Scientist: The target is a DUF4296 domain-containing protein from Cytophagales.

Target sequence: MRTIKWAVMLIFLSCNENSKPPKDILGREKMAEILADIHMAESRVSKMNLRSMDSSVVVFSKLQQDIWAKYEVDSSLYNKSYSYYASNPEAMNSLYEIVTQKLEKTDTTSVKQ

Starting minibinder: PPISLLTVYAFLREKLNKEDAKKLQEALQKFVEKFSEKEVQEIFYEIIAKIDKAGNKKEAKKVAKEIIEKIKKKLKQ

Backbone model:
């Protein structure tokens, strides 16, 4: 009788599946695209040398709304997704490897090894 | 990876009225000037998580007031 081995196989099969982020969380590739665009928008606003944080946030918020429209997301989905990655260090590290690659591709004049 | 004060302020402007968002941003500006980058990042993350979780502007305002008081206590120490 091999009934115990079958029960272990069921547990083993469950353990073998890779965890994806929850369905209502942005996947790693799309989140990285959004984050790269956000970092570029932050850099653009910084280079404007605006006189106040209030002026800076008005400009940045418009750029951020364009990013939401581009990726068909809202701020709630983005913030919930950010909280997921921020609370999962391995997921965050994997995410930012992609973000870094995307930012480096935007600056194609830089050569890195 | 660091969250900027600019990003936090844009989030606060979306979740709170302008006056309440500005009050919390001003407290955060003082916190940024006094505390380490690690401590600043921790409170920025806490703000985003707690205010997004609040689910409506009335609860978000209550959470923002609580965070302001927490920051004020830390600034006095």
């Amino acid at each position: 009788m091999r009934t115990i081995k079958w029960a272990v196989m069921l547990i083993f099969l469950s353990c073998n599946e890779n965890s994806k982020p929850p369905k209502d969380i942005l996947g790693r590739e799309k989140m990285a695209e959004i984050l790269a665009d956000i970092h570029m928008a932050e850099s653009r606003v910084s280079k404007m040398n605006l006189r106040s944080m209030d002026s800076s946030v008005v400009v940045f918020s418009k750029l951020q709304q364009d990013i939401w429209a581009k990726y068909e997301v809202d701020s709630s989905l983005y913030n919930k997704s950010y909280s997921y990655y921020a609370s999962n260090p391995e997921a965050m590290n994997s995410l930012y490897e992609i973000v870094t690659q995307k930012l480096e591709k935007t600056d194609t004049t830089s050569v890195k090894q | 990876p660091p969250i900027s004060l600019l990003t936090v302020y844009a989030f606060l402007r979306e979740k709170l009225n302008k006056e309440d968002a500005k009050k919390l941003q001003e407290a955060l500006q003082k916190f940024v000037e006094k505390f380490s980058e690690k401590e600043v990042q921790e409170i920025f993350y806490e703000i985003i998580a707690k205010i997004d979780k609040a689910g409506n502007k009335k609860e978000a305002k209550k959470v923002a007031k609580e965070i302001i008081e927490k920051i004020k206590k830390k600034l006095k120490q």

Every structure and outcome here is predicted, with no binding measurements involved.

The binder's L6 lies against target V45, M53, S56, V57 and F60, and its K22 forms a salt bridge with target D54. Is predicted binding impaired by L6V+K22Y?

Colleague: Yes, severely, and no reliable pose emerges. Valine may be too short for that largely hydrophobic patch, and tyrosine lacks the charge to pair with D54. Either could be responsible.

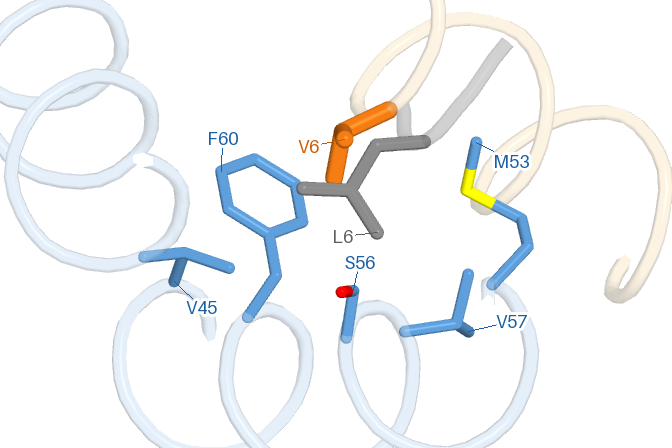
L6V beside target V45, M53, S56, V57 and F60, with the old side chain gray, the new one orange and target residues blue. These views use one predicted model apiece and draw its polar contacts as dashes; the text goes by what most predictions agree on, which may be fewer bonds.

Scientist: Binder P1 touches target Y96, and binder F11 touches target N79. Does P1V+F11Y strengthen the modelled hold?

Colleague: No, it gets much weaker, and the binder's placement is uncertain. Losing proline's rigidity or accommodating an extra hydroxyl might be costly.

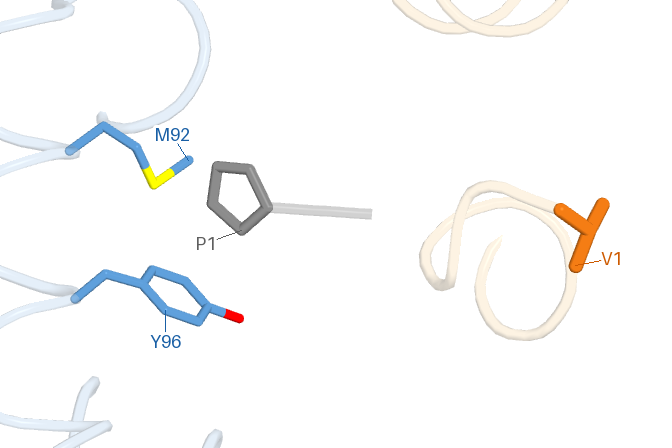
P1V overlaid on the template's pose, near target M92 and Y96.

Scientist: Binder A10 rests on target F60, while binder I48 has no stable contact. How does A10Q+I48L rank against the template?

Colleague: The template is predicted to bind more strongly. Q10 touches target V57 and F60 and hydrogen-bonds to S61 and Q64, but the pose shifts, and binder I3, R13 and E14 lose their contacts. The larger residue at 10 probably displaces helix 1.

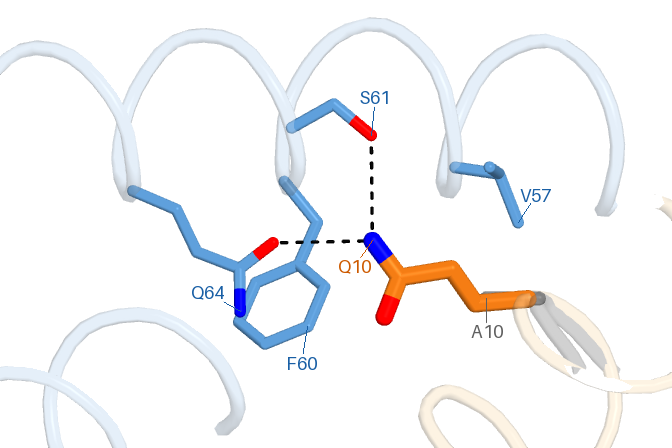
A10Q with target V57, F60, S61 and Q64, the old binder overlaid on the new pose.

Scientist: Binder T7 hydrogen-bonds to target E42, and binder Y45 meets target A86. Does T7A+Y45H lose predicted affinity?

Colleague: Yes, a great deal, leaving no dependable pose. Alanine cannot make that hydrogen bond, and histidine offers less packing surface, so both may contribute.

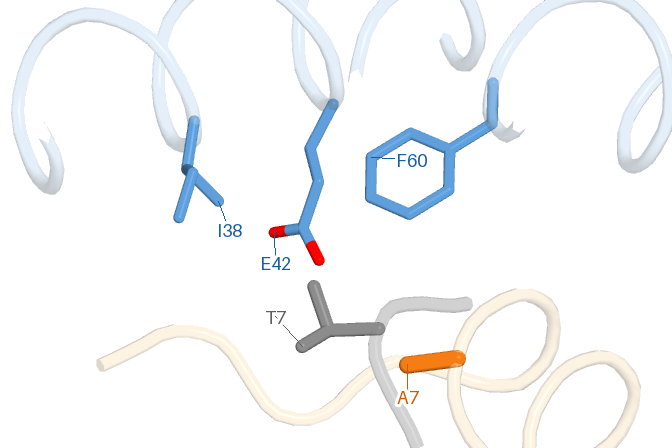
T7A near target I38, E42 and F60.

Scientist: I3L+I48P changes the binder's loop contact with target Y82 and a helix 3 residue without a steady partner. Is it a stronger binder, weaker or unchanged?

Colleague: Much weaker in the prediction, with no trustworthy pose. Proline probably disrupts helix 3, though leucine's different branching could also matter.

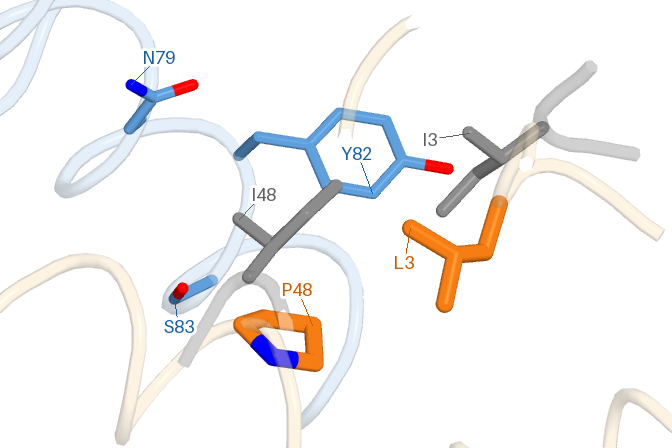
I3L+I48P overlaid on the template's pose, near target N79, Y82 and S83.

Scientist: Binder P1 sits on target Y96, and binder Q25 on target M53. Does P1A+Q25T impair computed binding?

Colleague: Yes, heavily, and the complex is uncertain. Both replacements are smaller and may fall short of their partners.

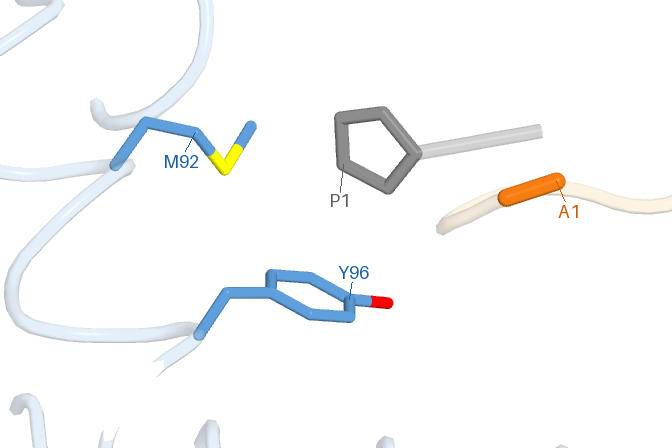
P1A beside target M92 and Y96.

Scientist: In binder helix 3, I48 lacks a steady contact and D52 only grazes target N79 and K80. Does I48T+D52S tighten the hold?

Colleague: No, predicted binding is far weaker, with no settled pose. Such sparse contacts don't explain it, though isoleucine might support the binder's own fold.

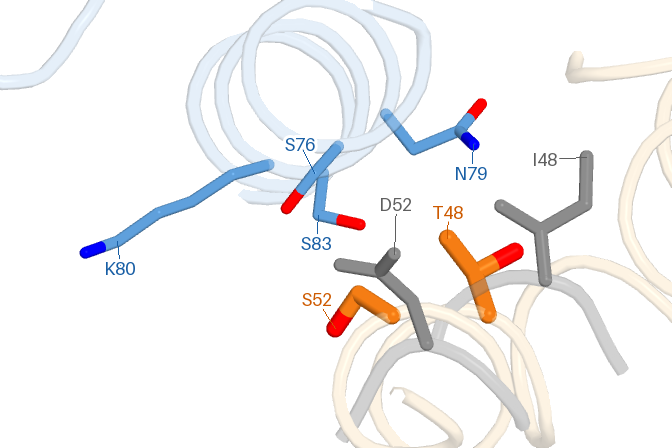
I48T+D52S overlaid on the template's pose, near target S76, N79, K80 and S83.

Scientist: Binder R13 leans on target V57, and binder E14 hydrogen-bonds to target S75. Which ranks higher, R13H+E14D or the template?

Colleague: The template, by a wide predicted margin. Both contacts survive, but binder L5 and Q25 leave target M53, and binder Y9 loses its hydrogen bond to target D54. Perhaps the shorter side chains keep their partners at the expense of the fit elsewhere.

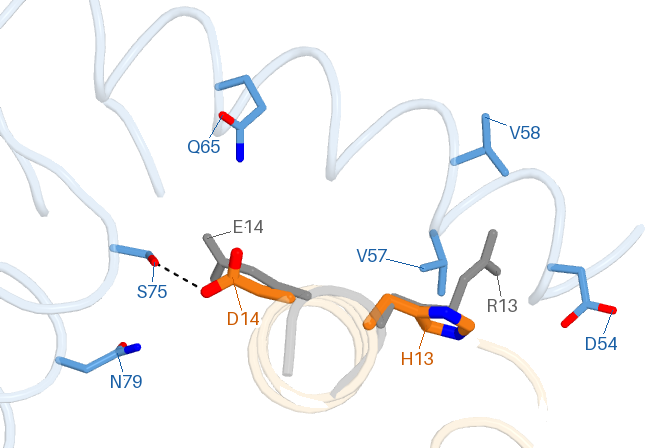
R13H+E14D with target residues including D54, V57, S75 and N79.

Scientist: E14I+Y45R replaces the binder's partners for target S75 and A86. Is affinity lost?

Colleague: Yes, computed affinity drops sharply, and no convincing pose remains. Isoleucine's side chain cannot hydrogen-bond to serine, and arginine may suit alanine's methyl group less well than a ring does.

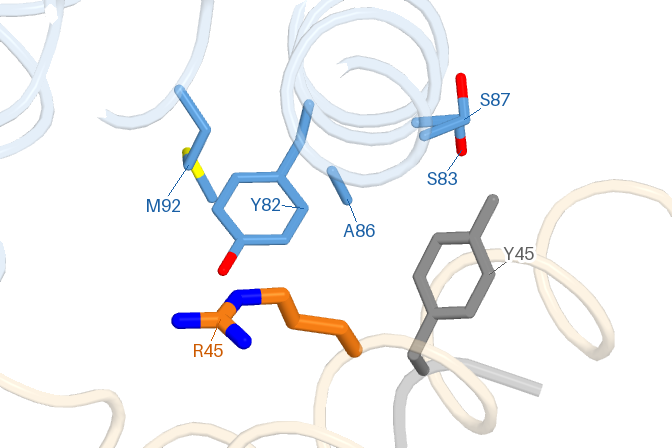
Y45R near target Y82, S83, A86, S87 and M92.

Scientist: Binder F11 contacts target N79, and binder Y45 target A86. Where does F11R+Y45F belong: stronger, weaker or unchanged?

Colleague: Far weaker, as modelled. R11 hydrogen-bonds to target N79 and S83, F45 moves to target M92, and binder P2 gains target H39 and Y96. However, binder R13 and E14 lose target V57 and S75, and the new contacts apparently don't compensate.

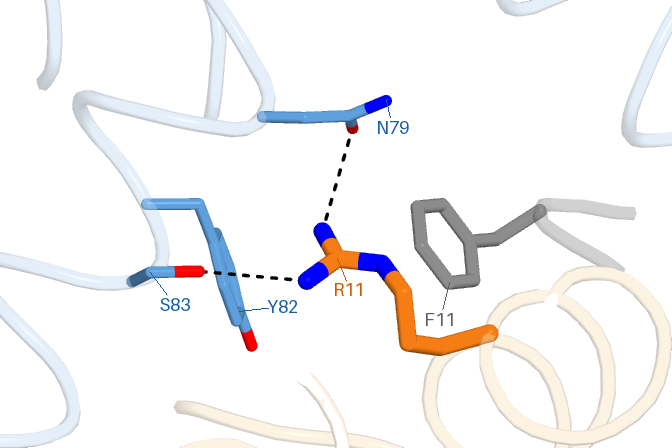
F11R beside target N79, Y82 and S83.

Scientist: Binder L6 occupies the patch around target V45 and F60, while binder A49 just brushes target S83. Is binding impaired by L6Q+A49L?

Colleague: Yes, the predicted loss is large, with no reliable placement. A polar amide in that hydrophobic patch is the likelier cause, though A49L isn't tested alone.

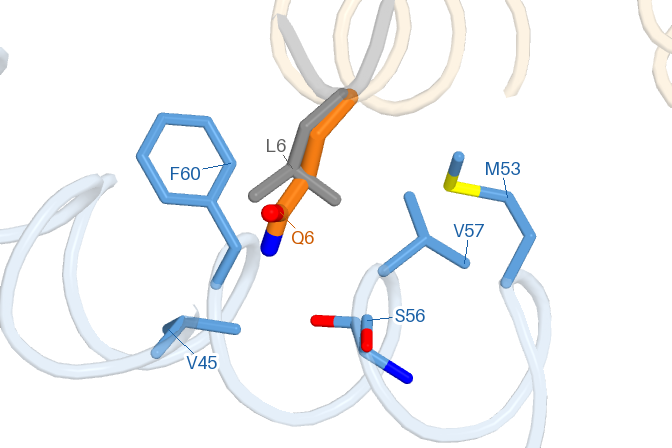
L6Q overlaid on the template's pose, among target V45, M53, S56, V57 and F60.

Scientist: L6S+E14G changes that same leucine and the binder's hydrogen-bond partner for target S75. Does it strengthen binding?

Colleague: No, expected binding is much weaker, and the pose is unresolved. Serine probably leaves the patch unfilled, while glycine removes a side chain and may loosen helix 1.

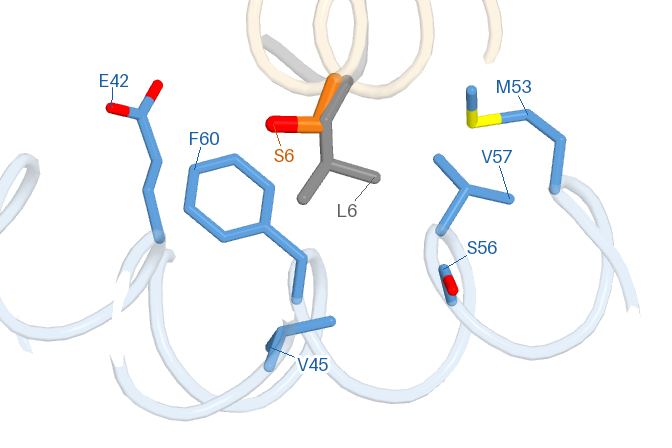
L6S overlaid on the template's pose, with target residues including V45, M53, V57 and F60.

Scientist: Binder K22 pairs with target D54, and binder D52 hardly reaches target N79 and K80. How does K22R+D52Q compare with the template?

Colleague: The mutant is predicted to be stronger and becomes the template. R22 keeps the salt bridge, and Q52 settles against target N79 and S83. Glutamine's extra reach plausibly suits this polar surface, although arginine may also help.

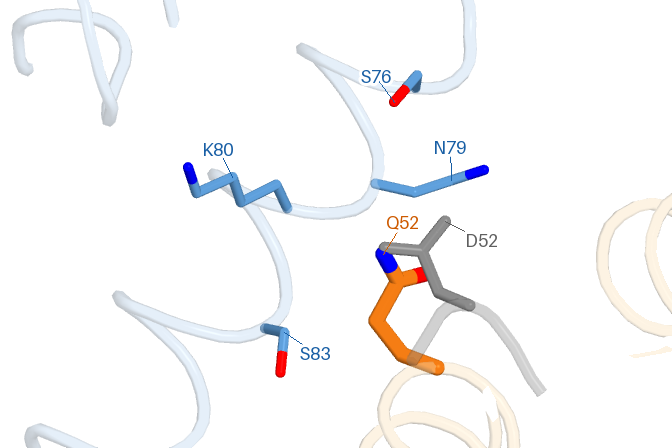
D52Q near target S76, N79, K80 and S83.

Scientist: Binder K30 has no lasting target contact, and binder A49 skims target S83. Does K30E+A49I lose affinity?

Colleague: No, it gains predicted affinity, and both substitutions carry forward. I49 reaches target A86 and S87, although binder R13 loses a salt bridge that it makes with target D54 in the previous template. Added nonpolar packing probably helps, but the effect of K30E can't be separated.

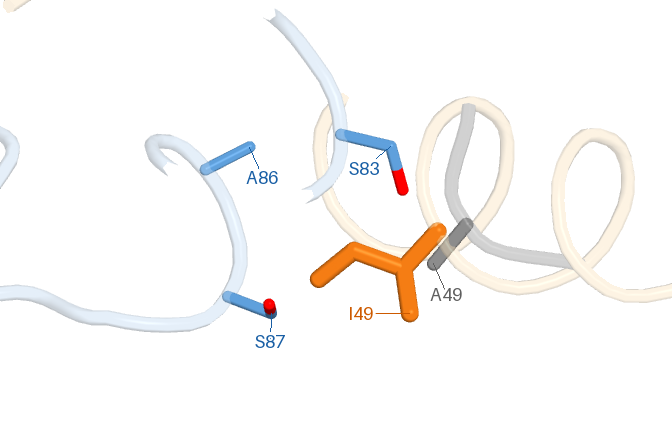
A49I beside target S83, A86 and S87.

Scientist: The binder's loop residue P2 has no steady partner, while its R22 pairs with target D54. Is P2W+R22N stronger, weaker or unchanged?

Colleague: Much weaker by prediction, without a credible pose. Neutral asparagine cannot keep the salt bridge, and bulky tryptophan may disturb the loop.

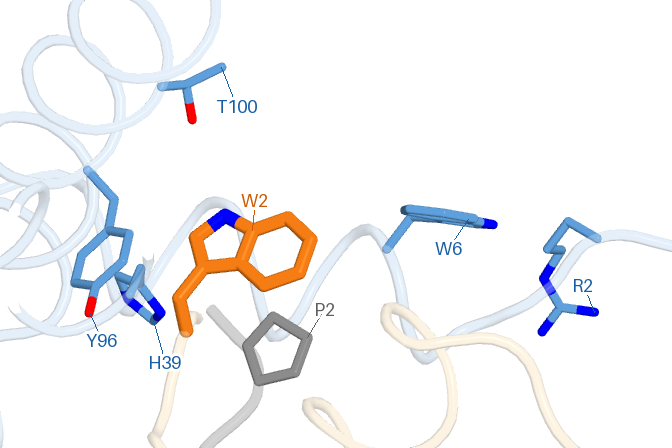
P2W with target residues including H39, Y96 and T100.

Scientist: Binder T7 hydrogen-bonds to target E42, and binder E66, in helix 4, makes no regular contact. Does T7R+E66K impair binding?

Colleague: Not at all; predicted binding is enhanced, and this becomes the template. R7 forms a salt bridge with target E42, hydrogen-bonds to Y78, and lies against I38 and F60. Its charged tip and long aliphatic stem seem to suit this mixed site. K66 has no steady contact, so R7 is the likelier contributor, though it isn't isolated.

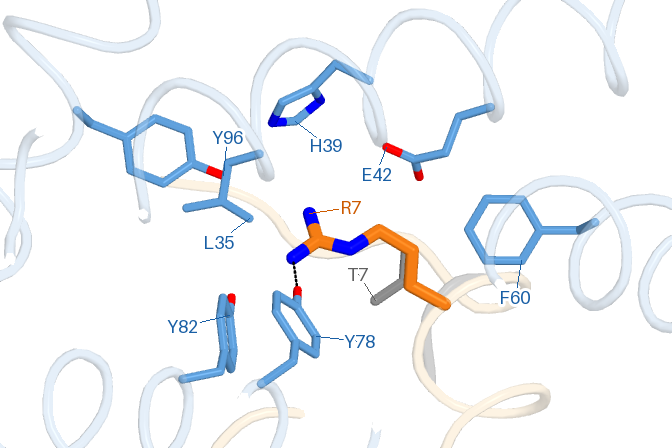
T7R with target residues including E42, F60, Y78 and Y82.

Scientist: Binder R13 rests against target V57, and binder Y45 against target A86. Does R13G+Y45R improve the hold?

Colleague: No, modelled binding gets weaker. G13 loses its contact and R45 only grazes A86. Binder R7 gains target Y82, but binder Y9 loses its bond to target D54, and binder Q25 leaves target M53. Reduced packing at both substituted sites is a plausible cause.

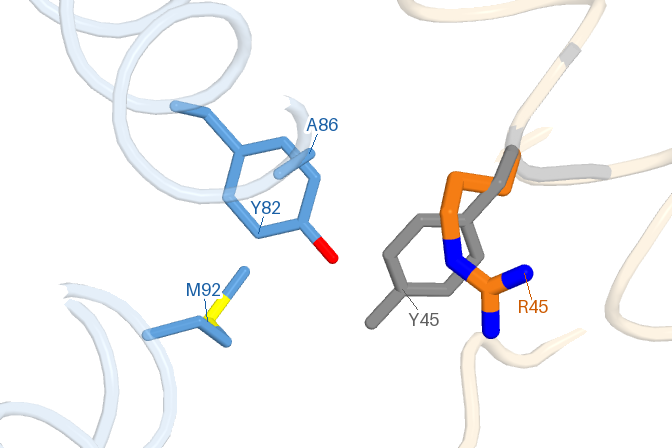
Y45R beside target Y82, A86 and M92.

Scientist: Binder Y9 touches target M53 and V57 and hydrogen-bonds to D54, while binder I49 covers target A86 and S87. Which binds more strongly, Y9F+I49E or the template?

Colleague: The template, by far, in the prediction. F9 keeps the packing without the hydrogen bond, and E49 merely brushes target S83. Binder R13 replaces R22 in the salt bridge to target D54, and binder Y45 gains target Y82, but binder Q25 and Q52 lose target M53 and S83. Both the hydroxyl and the isoleucine's packing may matter.

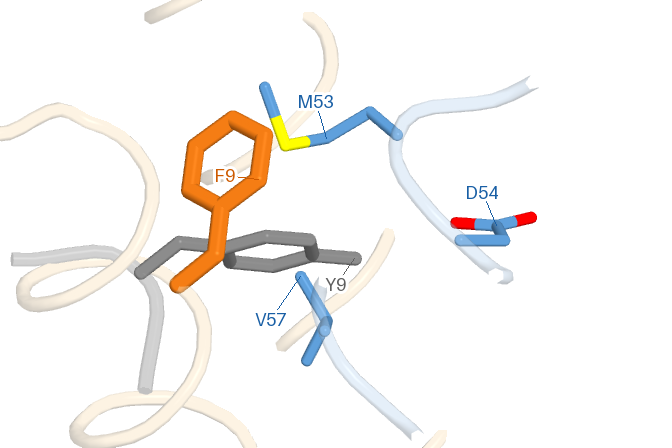
Y9F near target M53, D54 and V57.

Scientist: Y9E+I49M replaces those same two binder residues. Does it lose affinity?

Colleague: Yes, predicted affinity falls steeply. E9 still touches target M53 and V57 but doesn't bond to D54, and M49 lies on target S83 instead of A86 and S87. Binder R22, Q25 and Q52 lose the same contacts, and R13 again takes over the salt bridge. Glutamate may repel D54, and flexible methionine may fit less well than isoleucine.

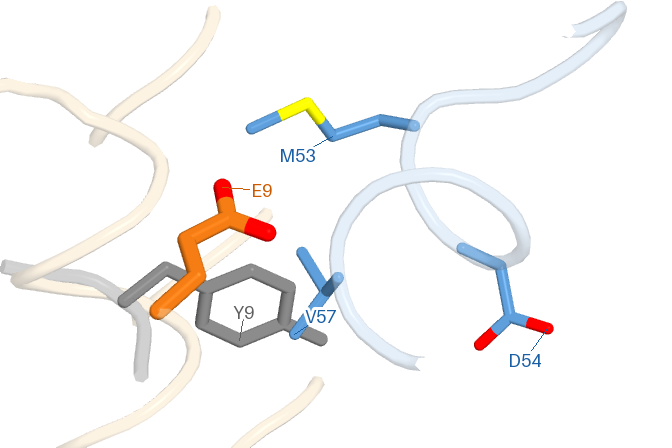
Y9E near target M53, D54 and V57.

Scientist: Which design is best overall?

Colleague: The one carrying T7R+K22R+K30E+A49I+D52Q+E66K. It is predicted to bind far better than the starting design, with a confidently modelled interface.

Final sequence: PPISLLRVYAFLREKLNKEDARKLQEALQEFVEKFSEKEVQEIFYEIIIKIQKAGNKKEAKKVAKKIIEKIKKKLKQ

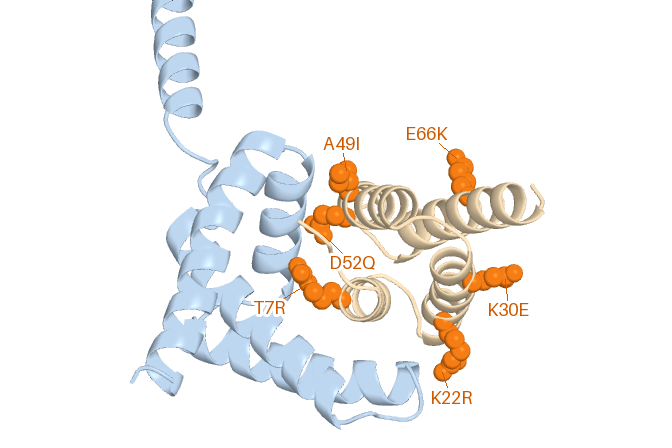
The final complex, with the target pale blue, the binder pale orange and side chains that differ from the start as orange spheres.

Scientist: What does this target want from a binder?

Colleague: On binder helix 1, the predictions favor leucine at 6 for the hydrophobic patch around target V45, V57 and F60, and arginine at 7 for target E42 and Y78. They also favor tyrosine at 9 to bond with target D54, a small residue at 10 against target F60, and keeping binder F11, R13 and E14 for target N79, V57 and S75.

Helix 2 does best with a positive charge at 22 facing target D54 and glutamine at 25 on target M53. Helix 3 does best with tyrosine at 45 and isoleucine at 49 around target A86, and glutamine at 52 along target N79, K80 and S83.

The predictions argue against shorter or polar residues at 6, acidic residues at 9 or 49, proline or glycine within the helices, and changes to the first three binder residues. Extra hydrogen bonds don't appear to pay when established contacts are lost. Since every mutant carries two substitutions, each single-position preference remains an inference.